# Fitting a nanobody to a cupin domain

A binder for this site has a mixed chemical problem to solve. The target, an (S)-ureidoglycine aminohydrolase cupin domain-containing protein from Actinomycetes, presents largely hydrophobic strands beside loops rich in charges and prolines. A nanobody must cover the greasy surface without burying polar groups that have no partner.

Target sequence: MAPLIHLPASTVQGELTPAGQRPGADSGDPQLGTLPLDGGTDAQIGIWECRPGGWPVVDRPNTETCYIISGKATLIDDETGTAVEVSAGDFLVLPPGWSGRWDVTDTVRKAYAIF

Starting nanobody: EVQLVESGGGLVQPGGSLRLSCAASGRTFQIIIMAWYRQAPGKGRELVAGINIVGDREYADSVKGRFTISRDNAKNTLYLQMNSLRPEDTAVYYCAAMRGLSYNLPQFREEAFDYWGQGTLVTVSS

Here is the predicted structure of the unmutated complex.
Amino acid sequence: MAPLIHLPASTVQGELTPAGQRPGADSGDPQLGTLPLDGGTDAQIGIWECRPGGWPVVDRPNTETCYIISGKATLIDDETGTAVEVSAGDFLVLPPGWSGRWDVTDTVRKAYAIF
Amino acid sequence: EVQLVESGGGLVQPGGSLRLSCAASGRTFQIIIMAWYRQAPGKGRELVAGINIVGDREYADSVKGRFTISRDNAKNTLYLQMNSLRPEDTAVYYCAAMRGLSYNLPQFREEAFDYWGQGTLVTVSS
């Protein structure tokens, strides 16, 4: 049995490991930073950061939840054409099958779980 | 550990279709990337298609528009729908999986994959 994992605010807000350009970027140069956590579960969990830029998402295979720590982005839902602007304090769910896009306007940092 | 078992290969005429499956079992929770590779007789193994944990897909130029990769998380199964098959698609097709915690994807480099299936033969001939 593994112990709990605790990240103090200074770590959550601190420097993340550079992870290159977000795959599939079609605007800007969205450079990623990551801090993945191994919670001993079937979920992928961590802190993620992305500089301004945009990319499409096609037919997600899983659920992702995101808590937005800082920054601004617009998410566009392909099915409905709805545009949703997100900023600090917002919570998102990207369900299986979802298609749309992210357009990051101010560097976004999020806490995520993918399952 | 992780075991990968391919199925769905066979003999098909040019212009036909096949759907390959790859069932993953064992400690699958650490798999972040899955891919299909193929190896034709006398040739090296080459990437056909890959899919990452957030659904980004990459295809070899030779199969774009004809092949579709997908993943069923509930069944831990990877699929390759192959349409408009050509004799040049004849090969042994391998399922591959990469462990990790990274959101960022390397360019589906063969040496980064930890697990490989035994392969399933696809023959396209008239």

All structures and outcomes here are computed predictions, with no experimental confirmation. Numbering runs sequentially along each chain, not by an antibody scheme. Each variant is built on and compared with the reference, the best design so far.

## Asn104 to Leu

The predicted outcome for Asn104 to Leu, in the binder's CDR3 loop, is a wash. Asparagine rests against target Ala19 and hydrogen bonds to its backbone, whereas leucine lies against target Pro23 and Leu32. The new packing may roughly repay the lost bond. The starting design remains the reference.

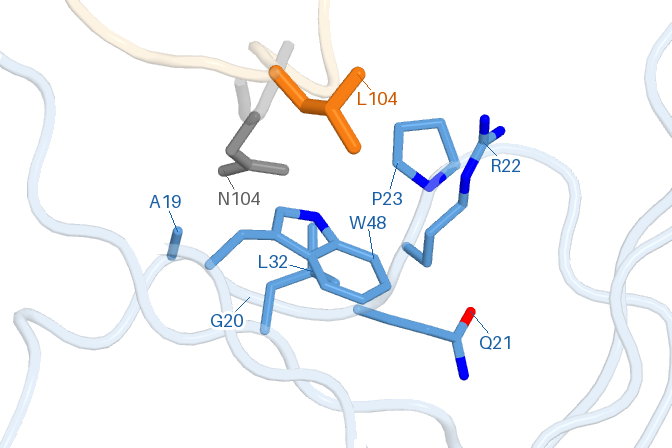
Asn104 (gray) to Leu (orange), with target residues including Ala19, Pro23 and Leu32 in blue. Dashes in these pictures mark polar contacts in a single prediction; the text counts only contacts that most of the models share.

## Pro106 to Phe

Here Pro106 to Phe, also in CDR3, raises predicted binding. Proline has no consistent contact, while phenylalanine reaches target Pro23, and aromatic faces pair well with proline rings.

Elsewhere, binder Gln30 and Asn104 gain hydrogen bonds to target Asp38 and Trp48, respectively, while some packing on target Ala19, Thr41 and Ile114 disappears. Phe106 is carried forward.

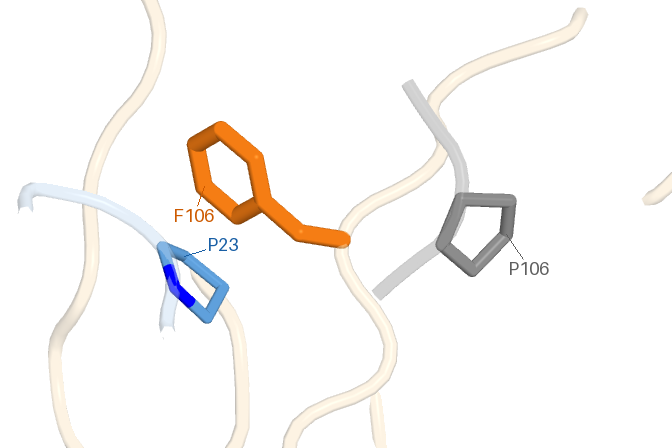
Pro106 to Phe beside target Pro23.

## Phe29 to Trp, Ile53 to Leu, Gln107 to Asp and Glu110 to Arg

This variant, with changes in all three CDRs, looks like a better binder than the reference in the prediction. In CDR2, Leu53 keeps the backbone hydrogen bond to target Asn62 and adds packing against target Gln44 and Ile114. In CDR1, Trp29 sits on target Asp42 as phenylalanine does, while neighboring Gln30 loses its bond to target Asp38. CDR3 positions 107 and 110 have no persistent contact before or after.

Leucine's different branching may fit better, but no single change can take the credit. All four enter the reference.

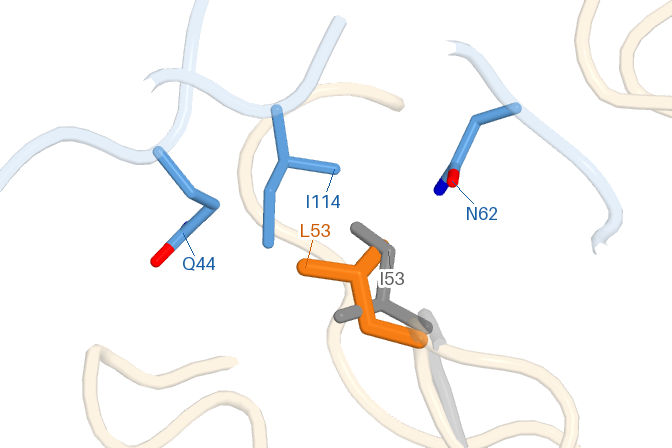
Ile53 to Leu with target Gln44, Asn62 and Ile114.

## Trp29 to Lys, Asn52 to Met, Gly55 to Trp and Phe106 to Trp

Bearing these changes, the nanobody is predicted to bind far less strongly. In the reference, Trp29 meets target Asp42, Phe106 meets target Pro23, and CDR2 residues Asn52 and Gly55 graze target Pro61. The variant cannot be placed reliably on the target, so its contacts are unknown. Added bulk is one possible cause.

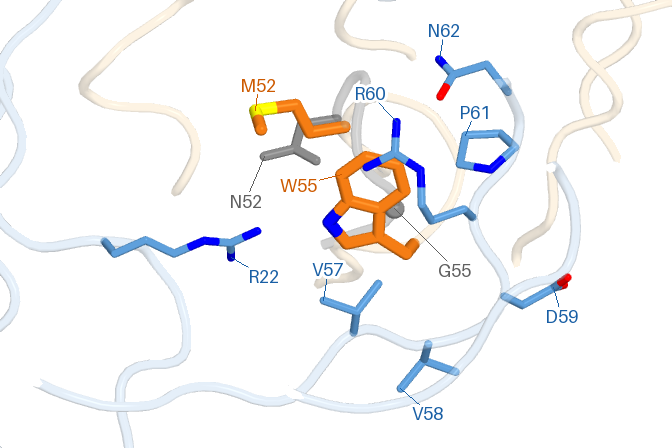
Gly55 to Trp and Asn52 to Met, laid onto the reference pose near target Val58 and Pro61.

## Phe106 to Tyr

Given Phe106 to Tyr, the variant is expected to fall far short of the reference. Tyrosine keeps the contact with target Pro23 and adds target Arg22 and Leu32. However, binder Tyr103 gives up target Trp48, Lys110 and Tyr112 while picking up Pro36. Accommodating one extra hydroxyl seems to disturb another part of CDR3.

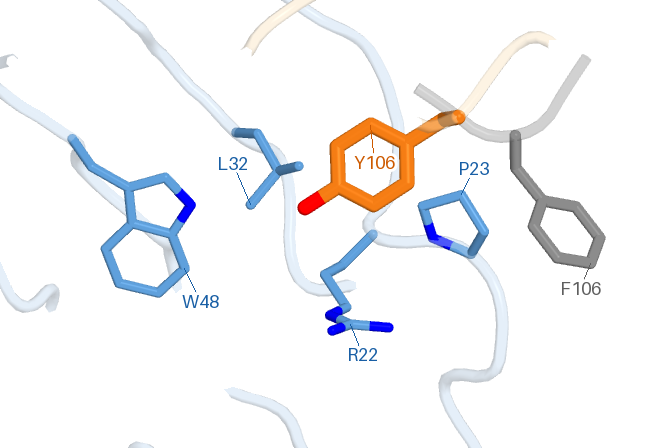
Phe106 to Tyr with target Arg22, Pro23, Leu32 and Trp48.

## Tyr103 to Arg

The computed outcome for Tyr103 to Arg is a large loss against the reference. This CDR3 tyrosine nestles among target Trp48, Tyr112 and Ile114, and hydrogen bonds to target Trp48 and Lys110. Arginine yields no dependable binding geometry. A positive charge is probably unwelcome in a hydrophobic patch beside a lysine.

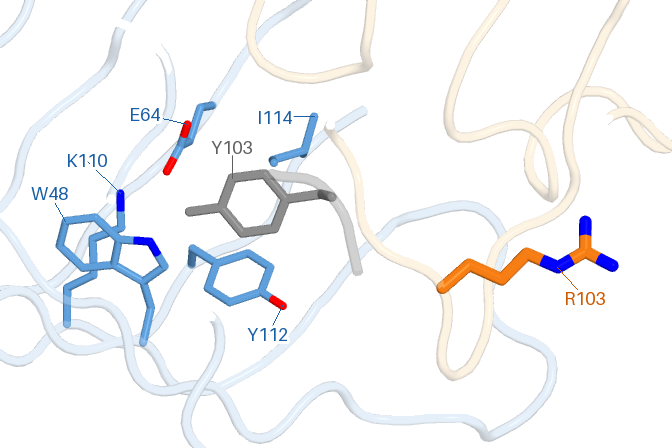
Tyr103 to Arg, laid onto the reference pose near target Trp48, Lys110 and Tyr112.

## Phe106 to Ala

Here Phe106 to Ala sharply lowers predicted binding. Alanine loses the contact with target Pro23, and binder Leu101 comes away from target Asp38. The phenyl ring likely supplies packing that a methyl group cannot, and may also steady the loop.

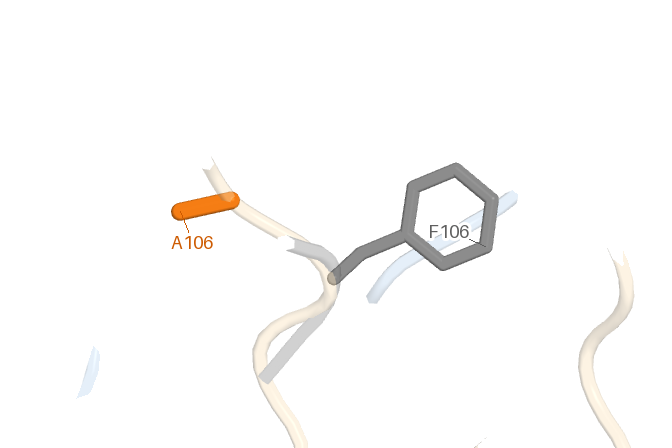
Phe106 to Ala, with the reference binder laid onto the new pose.

## Gly55 to Phe

In the model, the Gly55 to Phe variant looks like a far worse binder than the reference. Glycine only brushes target Val58 and Pro61, and phenylalanine leaves the binder's placement uncertain. There may be no room for a ring, or CDR2 may need a backbone shape that glycine adopts most easily.

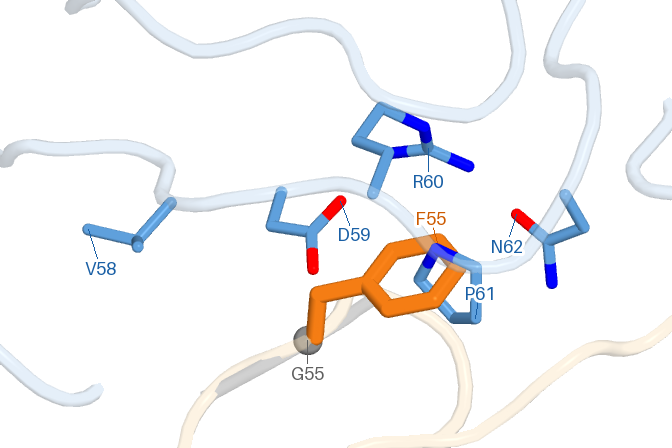
Gly55 to Phe, laid onto the reference pose near target Val58 and Pro61.

## Trp29 to Phe, Gly55 to Leu, Gly100 to Asp and Asn104 to Asp

With these changes, the nanobody is computed to bind much less strongly. In the reference's CDR3, the Gly100 backbone hydrogen bonds to target Gln44, while Asn104 lies on target Leu32 and bonds to target Trp48. The variant has no trustworthy pose to compare. New negative charges near hydrophobic surface could be costly, as could bulk at position 55, but the effects cannot be separated.

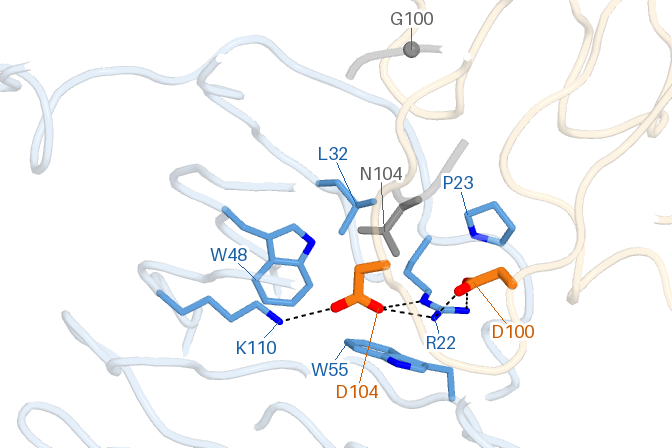
Asn104 to Asp and Gly100 to Asp, with target residues including Arg22, Leu32 and Trp48.

## Arg57 to Phe

Given Arg57 to Phe in CDR2, the variant is expected to trail the reference by a wide margin. Arginine forms a salt bridge with target Asp59 and a hydrogen bond to the backbone of target Val58. A phenyl ring can supply neither, which plausibly explains why no convincing complex emerges.

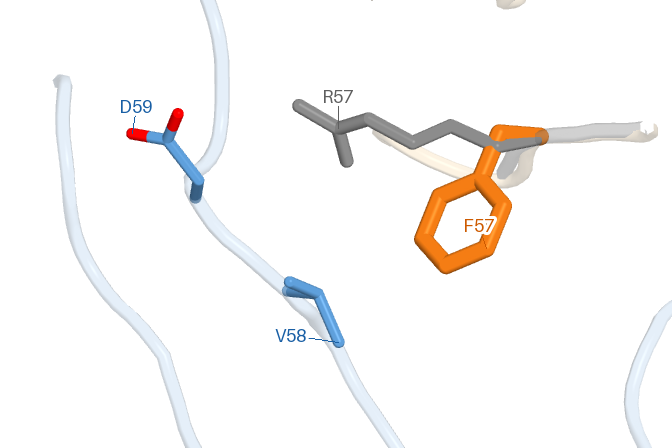
Arg57 to Phe, laid onto the reference pose beside target Val58 and Asp59.

## Asn104 to Leu on the current reference

Against the current reference, the predicted outcome for Asn104 to Leu is a loss. Leucine touches target Leu32 and Trp48 but cannot keep asparagine's hydrogen bond to the tryptophan. Binder Tyr103 also loses its bond to target Lys110.

The same change is neutral in the starting design, where Asn104 faces target Ala19. Its cost appears to depend on how the surrounding loop sits.

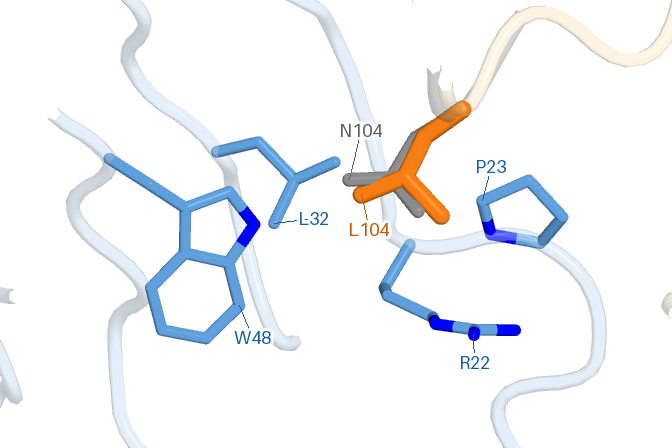
Asn104 to Leu with target Arg22, Pro23, Leu32 and Trp48.

## Tyr103 to Pro

Here Tyr103 to Pro raises modelled binding. Proline settles against target Thr34 and Tyr112, giving up tyrosine's hydrogen bonds and its packing on target Trp48 and Ile114. The contacts alone do not explain the gain. Proline may hold CDR3 in a useful shape while, unlike arginine, keeping this spot uncharged. Pro103 joins the reference.

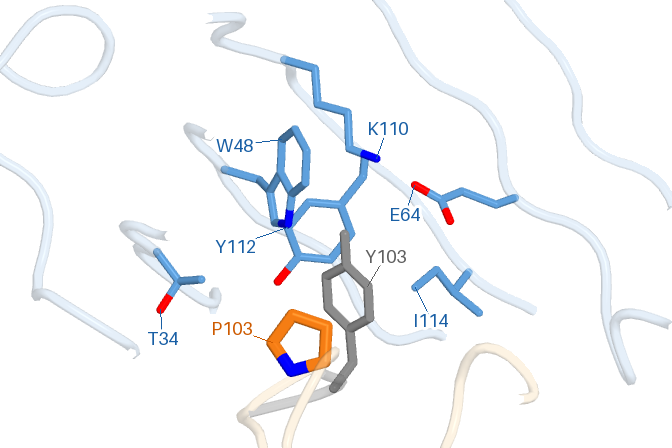
Tyr103 to Pro, with target residues including Thr34, Trp48 and Tyr112.

## Gln30 to Leu, Ile32 to Arg, Val54 to Met and Phe106 to Glu

This variant looks like a much poorer binder than the reference in the prediction. Before the changes, CDR1 residues Gln30 and Ile32 skim target Gln44, and CDR2 residue Val54 lightly meets a patch including target Arg22, Glu64 and Ile114. Afterward, the binding arrangement is unresolved. Removing the Phe106 ring from target Pro23 is a reasonable suspect, given the alanine result, though any of the four could contribute.

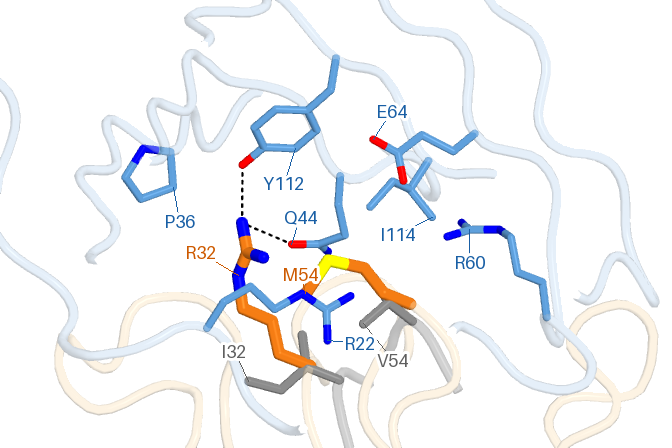
Val54 to Met and Ile32 to Arg, with target residues including Gln44, Glu64 and Ile114.

## Gly55 to Tyr

Bearing Gly55 to Tyr, the nanobody is predicted to bind far more weakly. Glycine's glancing contact with target Val58 and Pro61 gives way to an uncertain pose. As with phenylalanine, crowding or backbone strain is a likely reason, and a hydroxyl offers no apparent remedy.

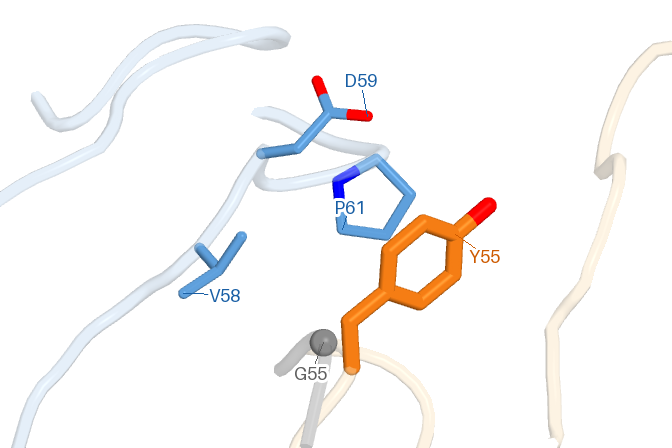
Gly55 to Tyr, laid onto the reference pose near target Val58, Asp59 and Pro61.

## Asn104 to Tyr

Given Asn104 to Tyr, the variant is expected to fall short of the reference. Tyrosine lies against target Leu32 and Trp48 and hydrogen bonds to target Glu64 and Lys110, while binder Pro103 gains contact with target Ile114. Yet the hydrogen bond to target Trp48 is gone, as it is with leucine. That bond, or asparagine's compact size, may matter more than the added contacts.

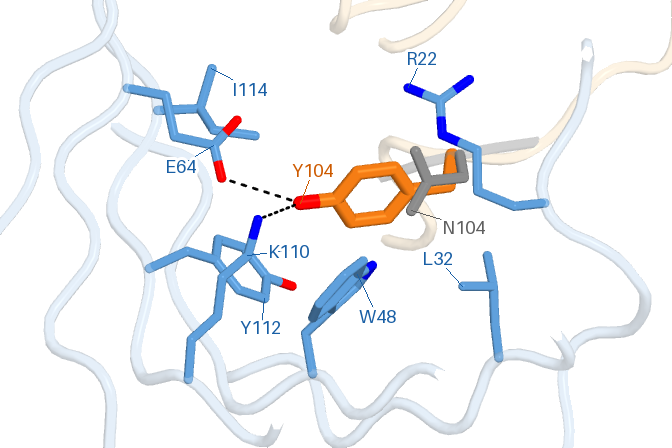
Asn104 to Tyr, with target residues including Leu32, Trp48, Glu64 and Lys110.

## The best design

The top-ranked sequence: EVQLVESGGGLVQPGGSLRLSCAASGRTWQIIIMAWYRQAPGKGRELVAGINLVGDREYADSVKGRFTISRDNAKNTLYLQMNSLRPEDTAVYYCAAMRGLSPNLFDFRREAFDYWGQGTLVTVSS

This design carries Phe29 to Trp, Ile53 to Leu, Tyr103 to Pro, Pro106 to Phe, Gln107 to Asp and Glu110 to Arg. Its predicted binding is far better than that of the starting nanobody, and its interface is modelled with confidence.

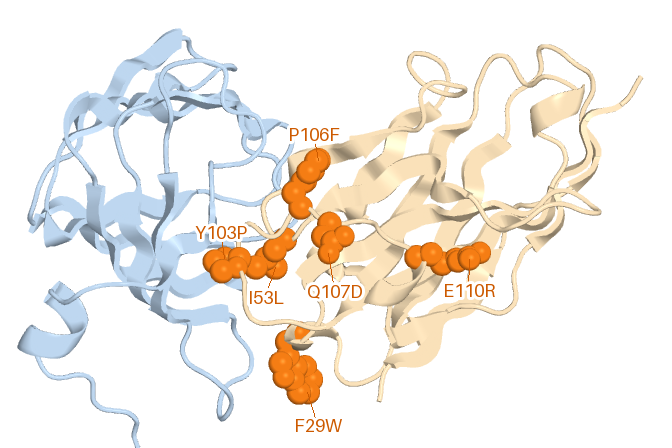
The whole final complex, with the target in pale blue, the binder in pale orange and side chains that differ from the start as orange spheres.

## What this target wants from a binder

In CDR3, the predictions favor hydrophobic packing with well-placed hydrogen bonds: Phe106 on target Pro23, Pro103 against target Thr34 and Tyr112, and a compact, neutral Asn104 bonded to target Trp48. In CDR2, they favor glycine at position 55 and a positive Arg57 paired with target Asp59.

Hydrophobic Trp29 and Leu53 also sit in the interface, though they are favored only as part of a group of changes. Binder Asp56 pairs with target Arg22, and binder Leu101 covers target Pro36 and Asp38, but neither is varied here.

The predictions argue against aromatic bulk at binder position 55, phenylalanine at 57, arginine at 103, and either trimming the ring or adding a hydroxyl at 106. Once Asn104 bonds to target Trp48, they also favor keeping it over a larger side chain, even one that touches more of the target.